# Fitting a minibinder to Aspergillus translationally-controlled tumor protein homolog

How can a small helical protein grip a surface made largely of loops and charged side chains? This site on the Aspergillus translationally-controlled tumor protein homolog mixes acidic residues and exposed backbone with a few nonpolar side chains. Polar groups that give up water need new partners, while nonpolar groups need a close fit. All structures and outcomes here are computed predictions, not measurements.

Target sequence: MIIYTDIVSGDEVLSDTFKIQEDSDSKLLWTCDCRKYLKKKNEDFELEGANPSAEGGDDDAGGEGEAVMVHDIEDQFRLVWLKTEEGMKPSKDAFKSHLKNYMKKVLARLTETGASKETIDEFKAGAPAAVKKILGNYDNYDVLMGQSMDGDAMHILIDFREDGVTPFATLWKHGLQEVKV

Starting binder, 70 residues: NEKEEEINQLERRLRKLILRFENLMEILIELIAEGDPDNRRVIEELIRELIELIKRIISVIEELEELESQ

The binder's first helix lies along the target's Asp159 to Val165, and its second reaches the target's Leu38, Ala67 and Met69. Each trial edits the running best and is compared with it.

## Trial 1: Arg20Met + Asn23Val + Arg41Asn

Arg20Met + Asn23Val + Arg41Asn gives a large predicted loss and is discarded. In the first helix, Arg20 had rested against the target's Phe160 and Gly164, and Asn23 against Val165. In the second, Arg41 had sat near the target's like-charged Lys41. The variant has no reliable placement, so the loss cannot be traced to one edit.

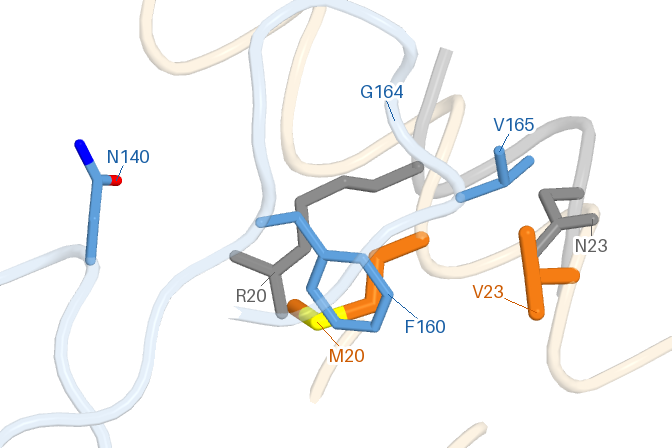
Arg20Met + Asn23Val near the target's Phe160, Gly164 and Val165, with old side chains gray, new ones orange and target residues blue. Each close-up shows one of several predicted models, with close polar atoms joined by dashes; the description keeps to bonds found in a majority of the models.

## Trial 2: Asp38His

Asp38His leaves predicted binding about the same and is not kept. This second-helix residue loses its salt bridge to the target's Lys40 but retains its contact with Gly65 and its backbone hydrogen bond to Ala67. The salt bridge appears dispensable.

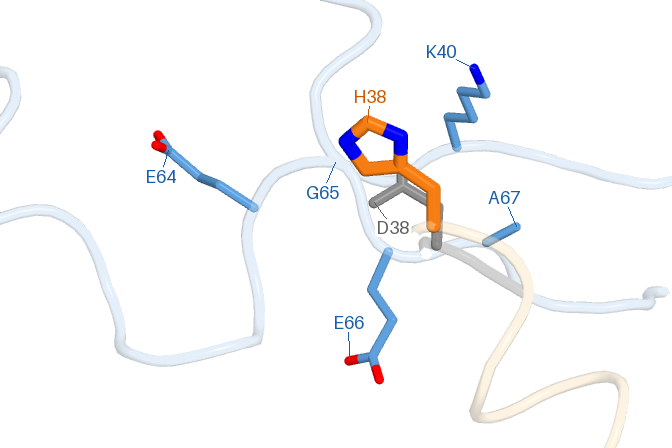
Asp38His beside the target's Lys40, Gly65 and Ala67.

## Trial 3: Asp38Ser

With Asp38Ser the modelled interaction gets stronger, and this design becomes the running best. Serine keeps only the backbone bond to the target's Ala67. Elsewhere, the binder's Arg13 gains hydrogen bonds to Asp139 and Asn140, while its Arg56 loses both a bond to Asp139 and an unfavorable approach to Lys89. The benefit may come from this resettling more than from serine itself.

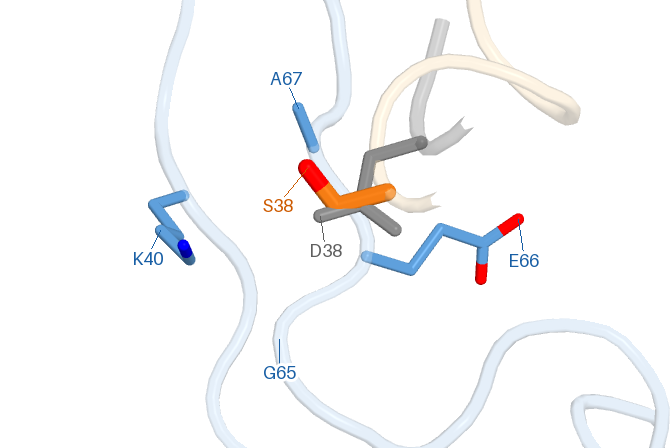
Asp38Ser beside the target's Lys40 and Ala67.

## Trial 4: Arg13Gln + Asn39Tyr + Lys55Ala

The predicted effect of Arg13Gln + Asn39Tyr + Lys55Ala is positive, and all three edits are carried forward. In the first helix, Gln13 gives up arginine's salt bridge to the target's Asp139 but still hydrogen-bonds to Asn140. In the second, Tyr39 lies against the target's Leu38 and Ala67, which asparagine only grazed, and position 55 has no lasting contact either way.

Two other salt bridges also disappear, from the binder's Glu49 and Arg56 to the target's Lys36 and Asp142. Covering nonpolar surface with an aromatic ring may outweigh these losses, although that edit is not tested alone.

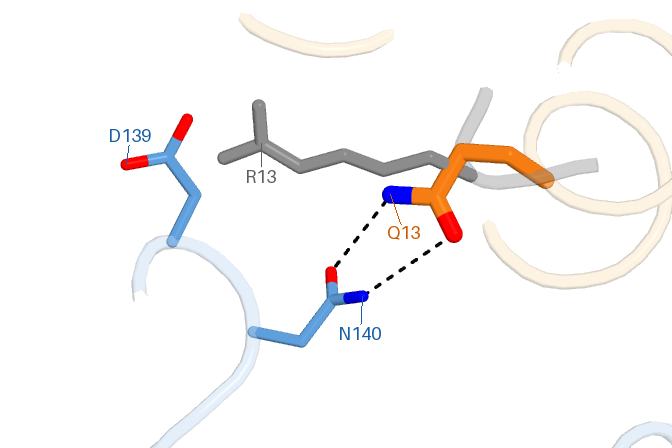
Arg13Gln beside the target's Asp139 and Asn140.

## Trial 5: Arg41Ile

Arg41Ile makes no real difference to predicted binding and is dropped. Isoleucine leans on the target's Glu66 as arginine did, while the binder's Arg40 picks up a salt bridge to that glutamate. Position 41 seems not to need a charge.

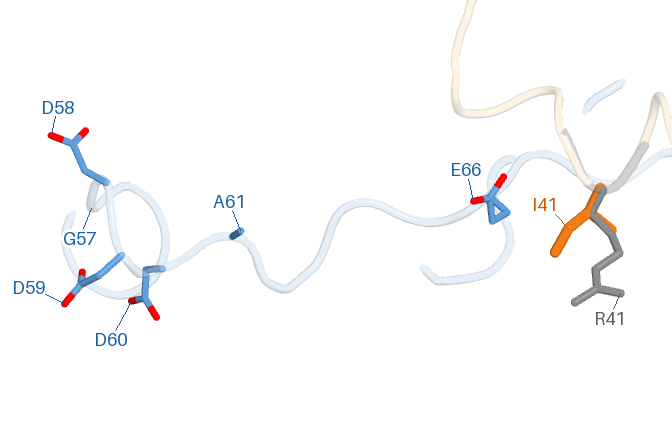
Arg41Ile near the target's Asp60 and Glu66.

## Trial 6: Lys16Tyr + Tyr39Met

Predicted binding is far weaker with Lys16Tyr + Tyr39Met, so the running best stands. Lys16, in the first helix, had formed a salt bridge with the target's Asp159 and a hydrogen bond to the Phe160 backbone. Tyrosine cannot supply that charge, and methionine removes the ring covering Leu38 and Ala67. Either edit could be responsible, and the variant finds no dependable pose.

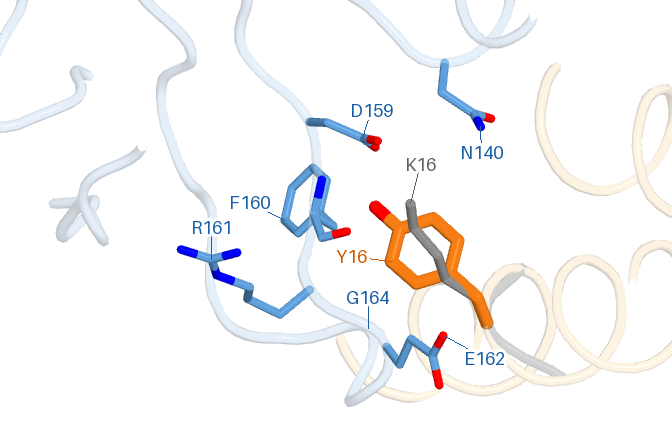
Lys16Tyr near the target's Asp159 and Phe160, with the variant laid onto the earlier design's pose.

## Trial 7: Arg41Lys

Arg41Lys is neutral in the prediction and is not adopted. Lysine keeps the contact with the target's Glu66 and adds a salt bridge to it. An ion pair with a flexible loop may barely repay the cost of shedding water and restricting motion.

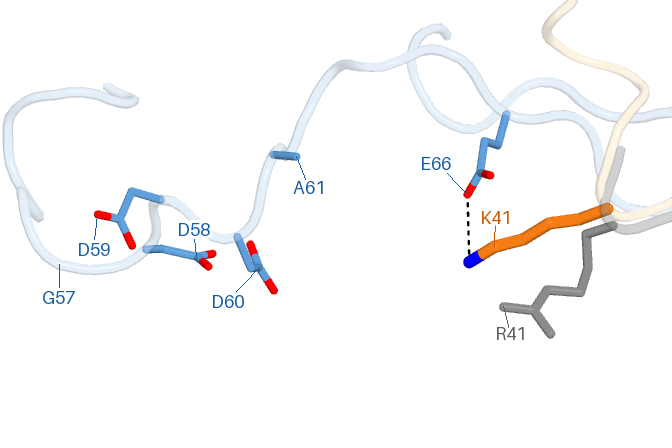
Arg41Lys near the target's Asp60 and Glu66.

## Trial 8: Asp36Arg + Val60Thr

Asp36Arg + Val60Thr brings a predicted gain and becomes the running best. In the loop between the binder's helices, Asp36 had only brushed the target's Lys40. Arg36 reaches the target's Asp60, though it also puts a positive charge near Lys40. The binder's position 60, in the second helix, makes no steady contact before or after. A long cationic side chain plausibly suits the acidic target loop, but threonine could contribute indirectly.

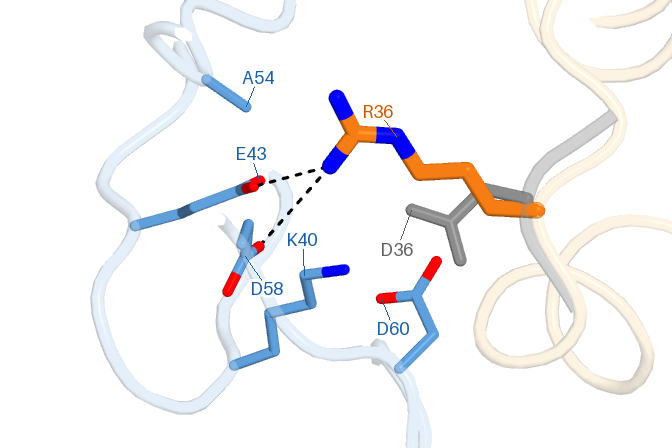
Asp36Arg near the target's Lys40 and Asp60, with the old binder laid onto the new pose.

## Trial 9: Ser38Asp

Ser38Asp leaves the modelled interaction essentially unchanged, and serine stays. The backbone bond to the target's Ala67 persists, but the original salt bridge to Lys40 does not return. Serine's earlier advantage apparently depends on the surrounding sequence.

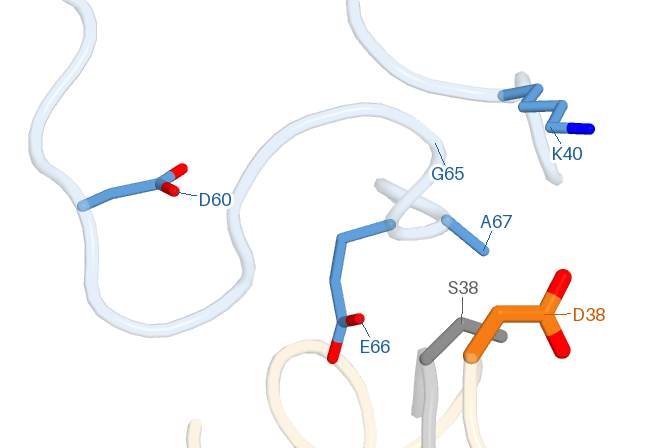
Ser38Asp beside the target's Lys40 and Ala67.

## Trial 10: Lys16Gln + Glu30Asp + Val42Leu

A large predicted loss follows Lys16Gln + Glu30Asp + Val42Leu, and the edits are discarded. Glutamine removes the charge that paired with the target's Asp159. Leucine enlarges a second-helix side chain that fitted against Leu38 and Met69, while Glu30 in the first helix had no stable contact. With no trustworthy pose for the variant, lost charge and crowding both remain possible causes.

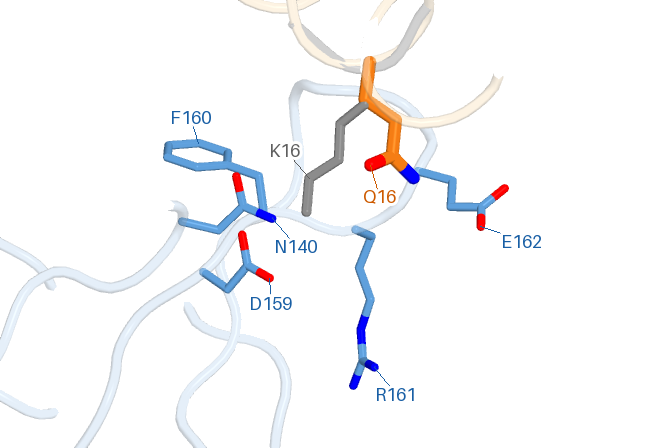
Lys16Gln near the target's Asp159 and Phe160, with the variant laid onto the earlier design's pose.

## Trial 11: Glu30Asp + Glu34Gln

Predicted binding holds level with Glu30Asp + Glu34Gln, and neither edit is kept. Neither first-helix position engages the target steadily, before or after. This makes Glu30Asp an unlikely cause of the previous loss.

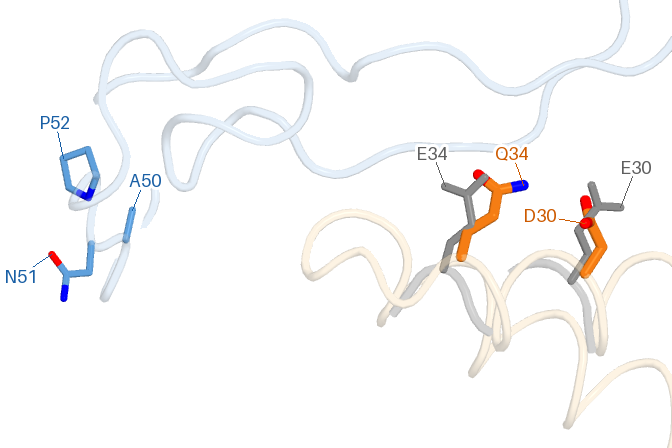
Glu30Asp + Glu34Gln with the target's Ala50, Asn51 and Pro52.

## Trial 12: Arg20Asn + Arg36Lys + Val42Ala

The predicted effect of Arg20Asn + Arg36Lys + Val42Ala is negative, so the running best remains. Asn20 still touches the target's Phe160 and Gly164 and adds a hydrogen bond to the Gly164 backbone. However, Lys36 loses arginine's contact with the target's Asp60, and Ala42 leaves Met69 and only skims Leu38 and Ala67. These shorter side chains may surrender more packing than a new hydrogen bond repays.

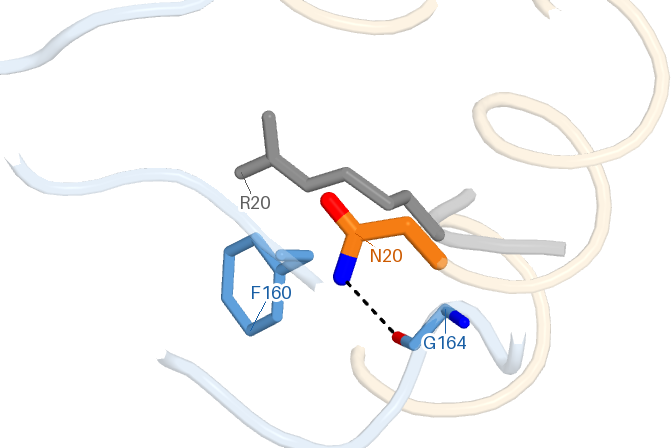
Arg20Asn beside the target's Phe160 and Gly164.

## Trial 13: Lys16Asn

Lys16Asn alone makes the modelled interaction much weaker and is rejected. Asparagine hydrogen-bonds to the backbone of the target's Arg161, but the Asp159 salt bridge, the Phe160 backbone bond and the packing against Phe160 and Glu162 all vanish. Lysine's reach and charge probably let it serve these partners at once. Its removal could also account for the large losses in trials 6 and 10.

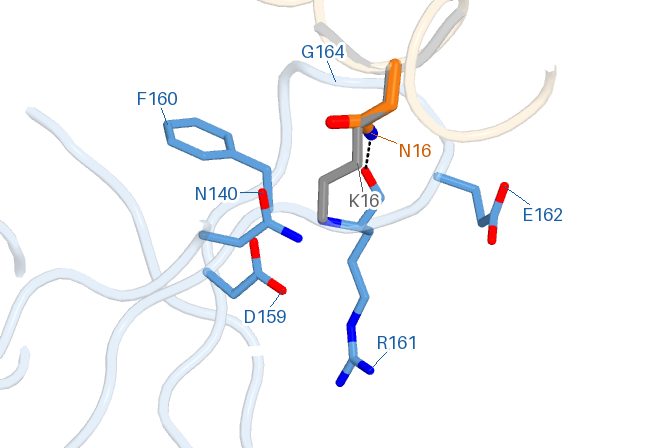
Lys16Asn beside the target's Asp159, Phe160 and Arg161.

## Trial 14: Pro37Asn + Val42Tyr

Pro37Asn + Val42Tyr weakens predicted binding and is set aside. At the start of the second helix, Asn37 loses proline's faint contact with the target's Asp60. Tyr42 meets Leu38 and Met69 just as valine did. The contacts offer little explanation, though the ring may fit poorly or proline may help shape the turn.

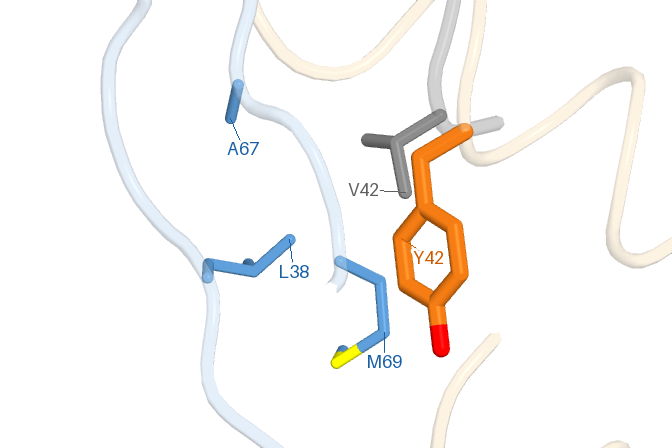
Val42Tyr beside the target's Leu38, Ala67 and Met69.

## Trial 15: Ser38Gln + Val42Phe + Arg56His

Ser38Gln + Val42Phe + Arg56His produces a large predicted loss and is not retained. Gln38 preserves the backbone bond to the target's Ala67, and Phe42 still contacts Leu38 and Met69. Farther along the second helix, His56 touches Asp139 and Asn140 but lacks arginine's hydrogen bond to Asn140. The binder's Lys16 also loses its packing against Phe160, hinting that added bulk may shift the binder.

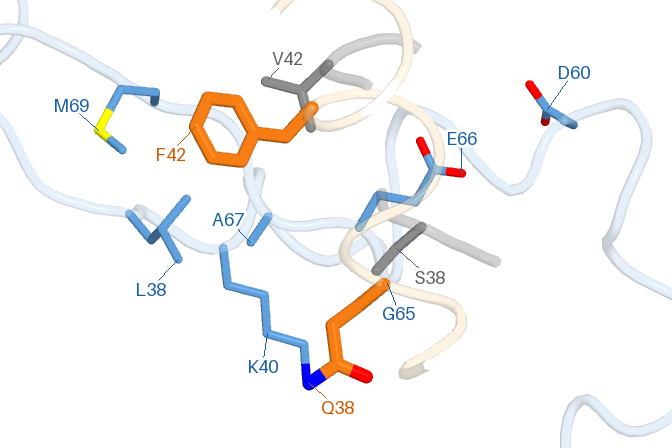
Ser38Gln + Val42Phe near the target's Leu38, Ala67 and Met69.

## Trial 16: Leu31Ile + Glu34Val

Leu31Ile + Glu34Val has no appreciable predicted effect, and the running best is unchanged. Late in the first helix, Ile31 settles against the target's Leu38, which leucine scarcely reached, while Val34 stays out of steady contact. The extra packing may be too peripheral to matter.

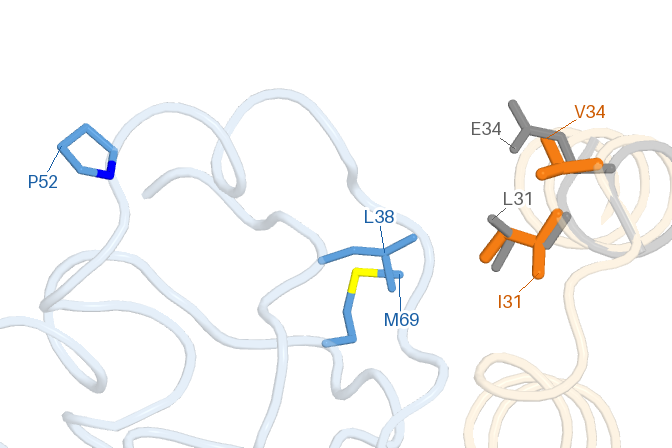
Leu31Ile + Glu34Val near the target's Leu38, Pro52 and Met69.

## What this target wants from a binder

The best design comes from trial 8 and carries Arg13Gln + Asp36Arg + Asp38Ser + Asn39Tyr + Lys55Ala + Val60Thr. Its interface is modelled with confidence, and its predicted binding is far stronger than that of the starting binder.

Final binder: NEKEEEINQLERQLRKLILRFENLMEILIELIAEGRPSYRRVIEELIRELIELIARIISTIEELEELESQ

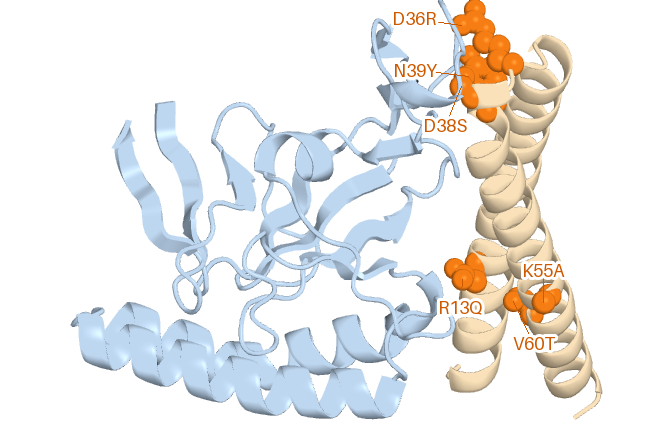
The final complex, with the target pale blue, the binder pale orange and side chains that differ from the start as orange spheres.

The predictions most clearly favor a long, positive side chain at binder position 16, where lysine joins the target's Asp159 and the Phe160 backbone. Leu19, Arg20 and Asn23 extend the contact along that target segment, and Gln13 and Arg56 supply hydrogen bonds to Asn140.

At the target's Leu38, Ala67 and Met69, the predictions favor aromatic Tyr39 beside compact, nonpolar Val42, with Arg36 reaching toward Asp60 nearby. These preferences are less certain because they come from combined edits. Position 38 bonds through its backbone and accepts several side chains, and positions 30, 34 and 41 are also tolerant.

The predictions argue against replacing Lys16 with a neutral residue and, more tentatively, against enlarging or shrinking Val42. They also caution against valuing every salt bridge equally: the one to Asp159 appears central, while those to Lys40 and Glu66 bring no clear benefit.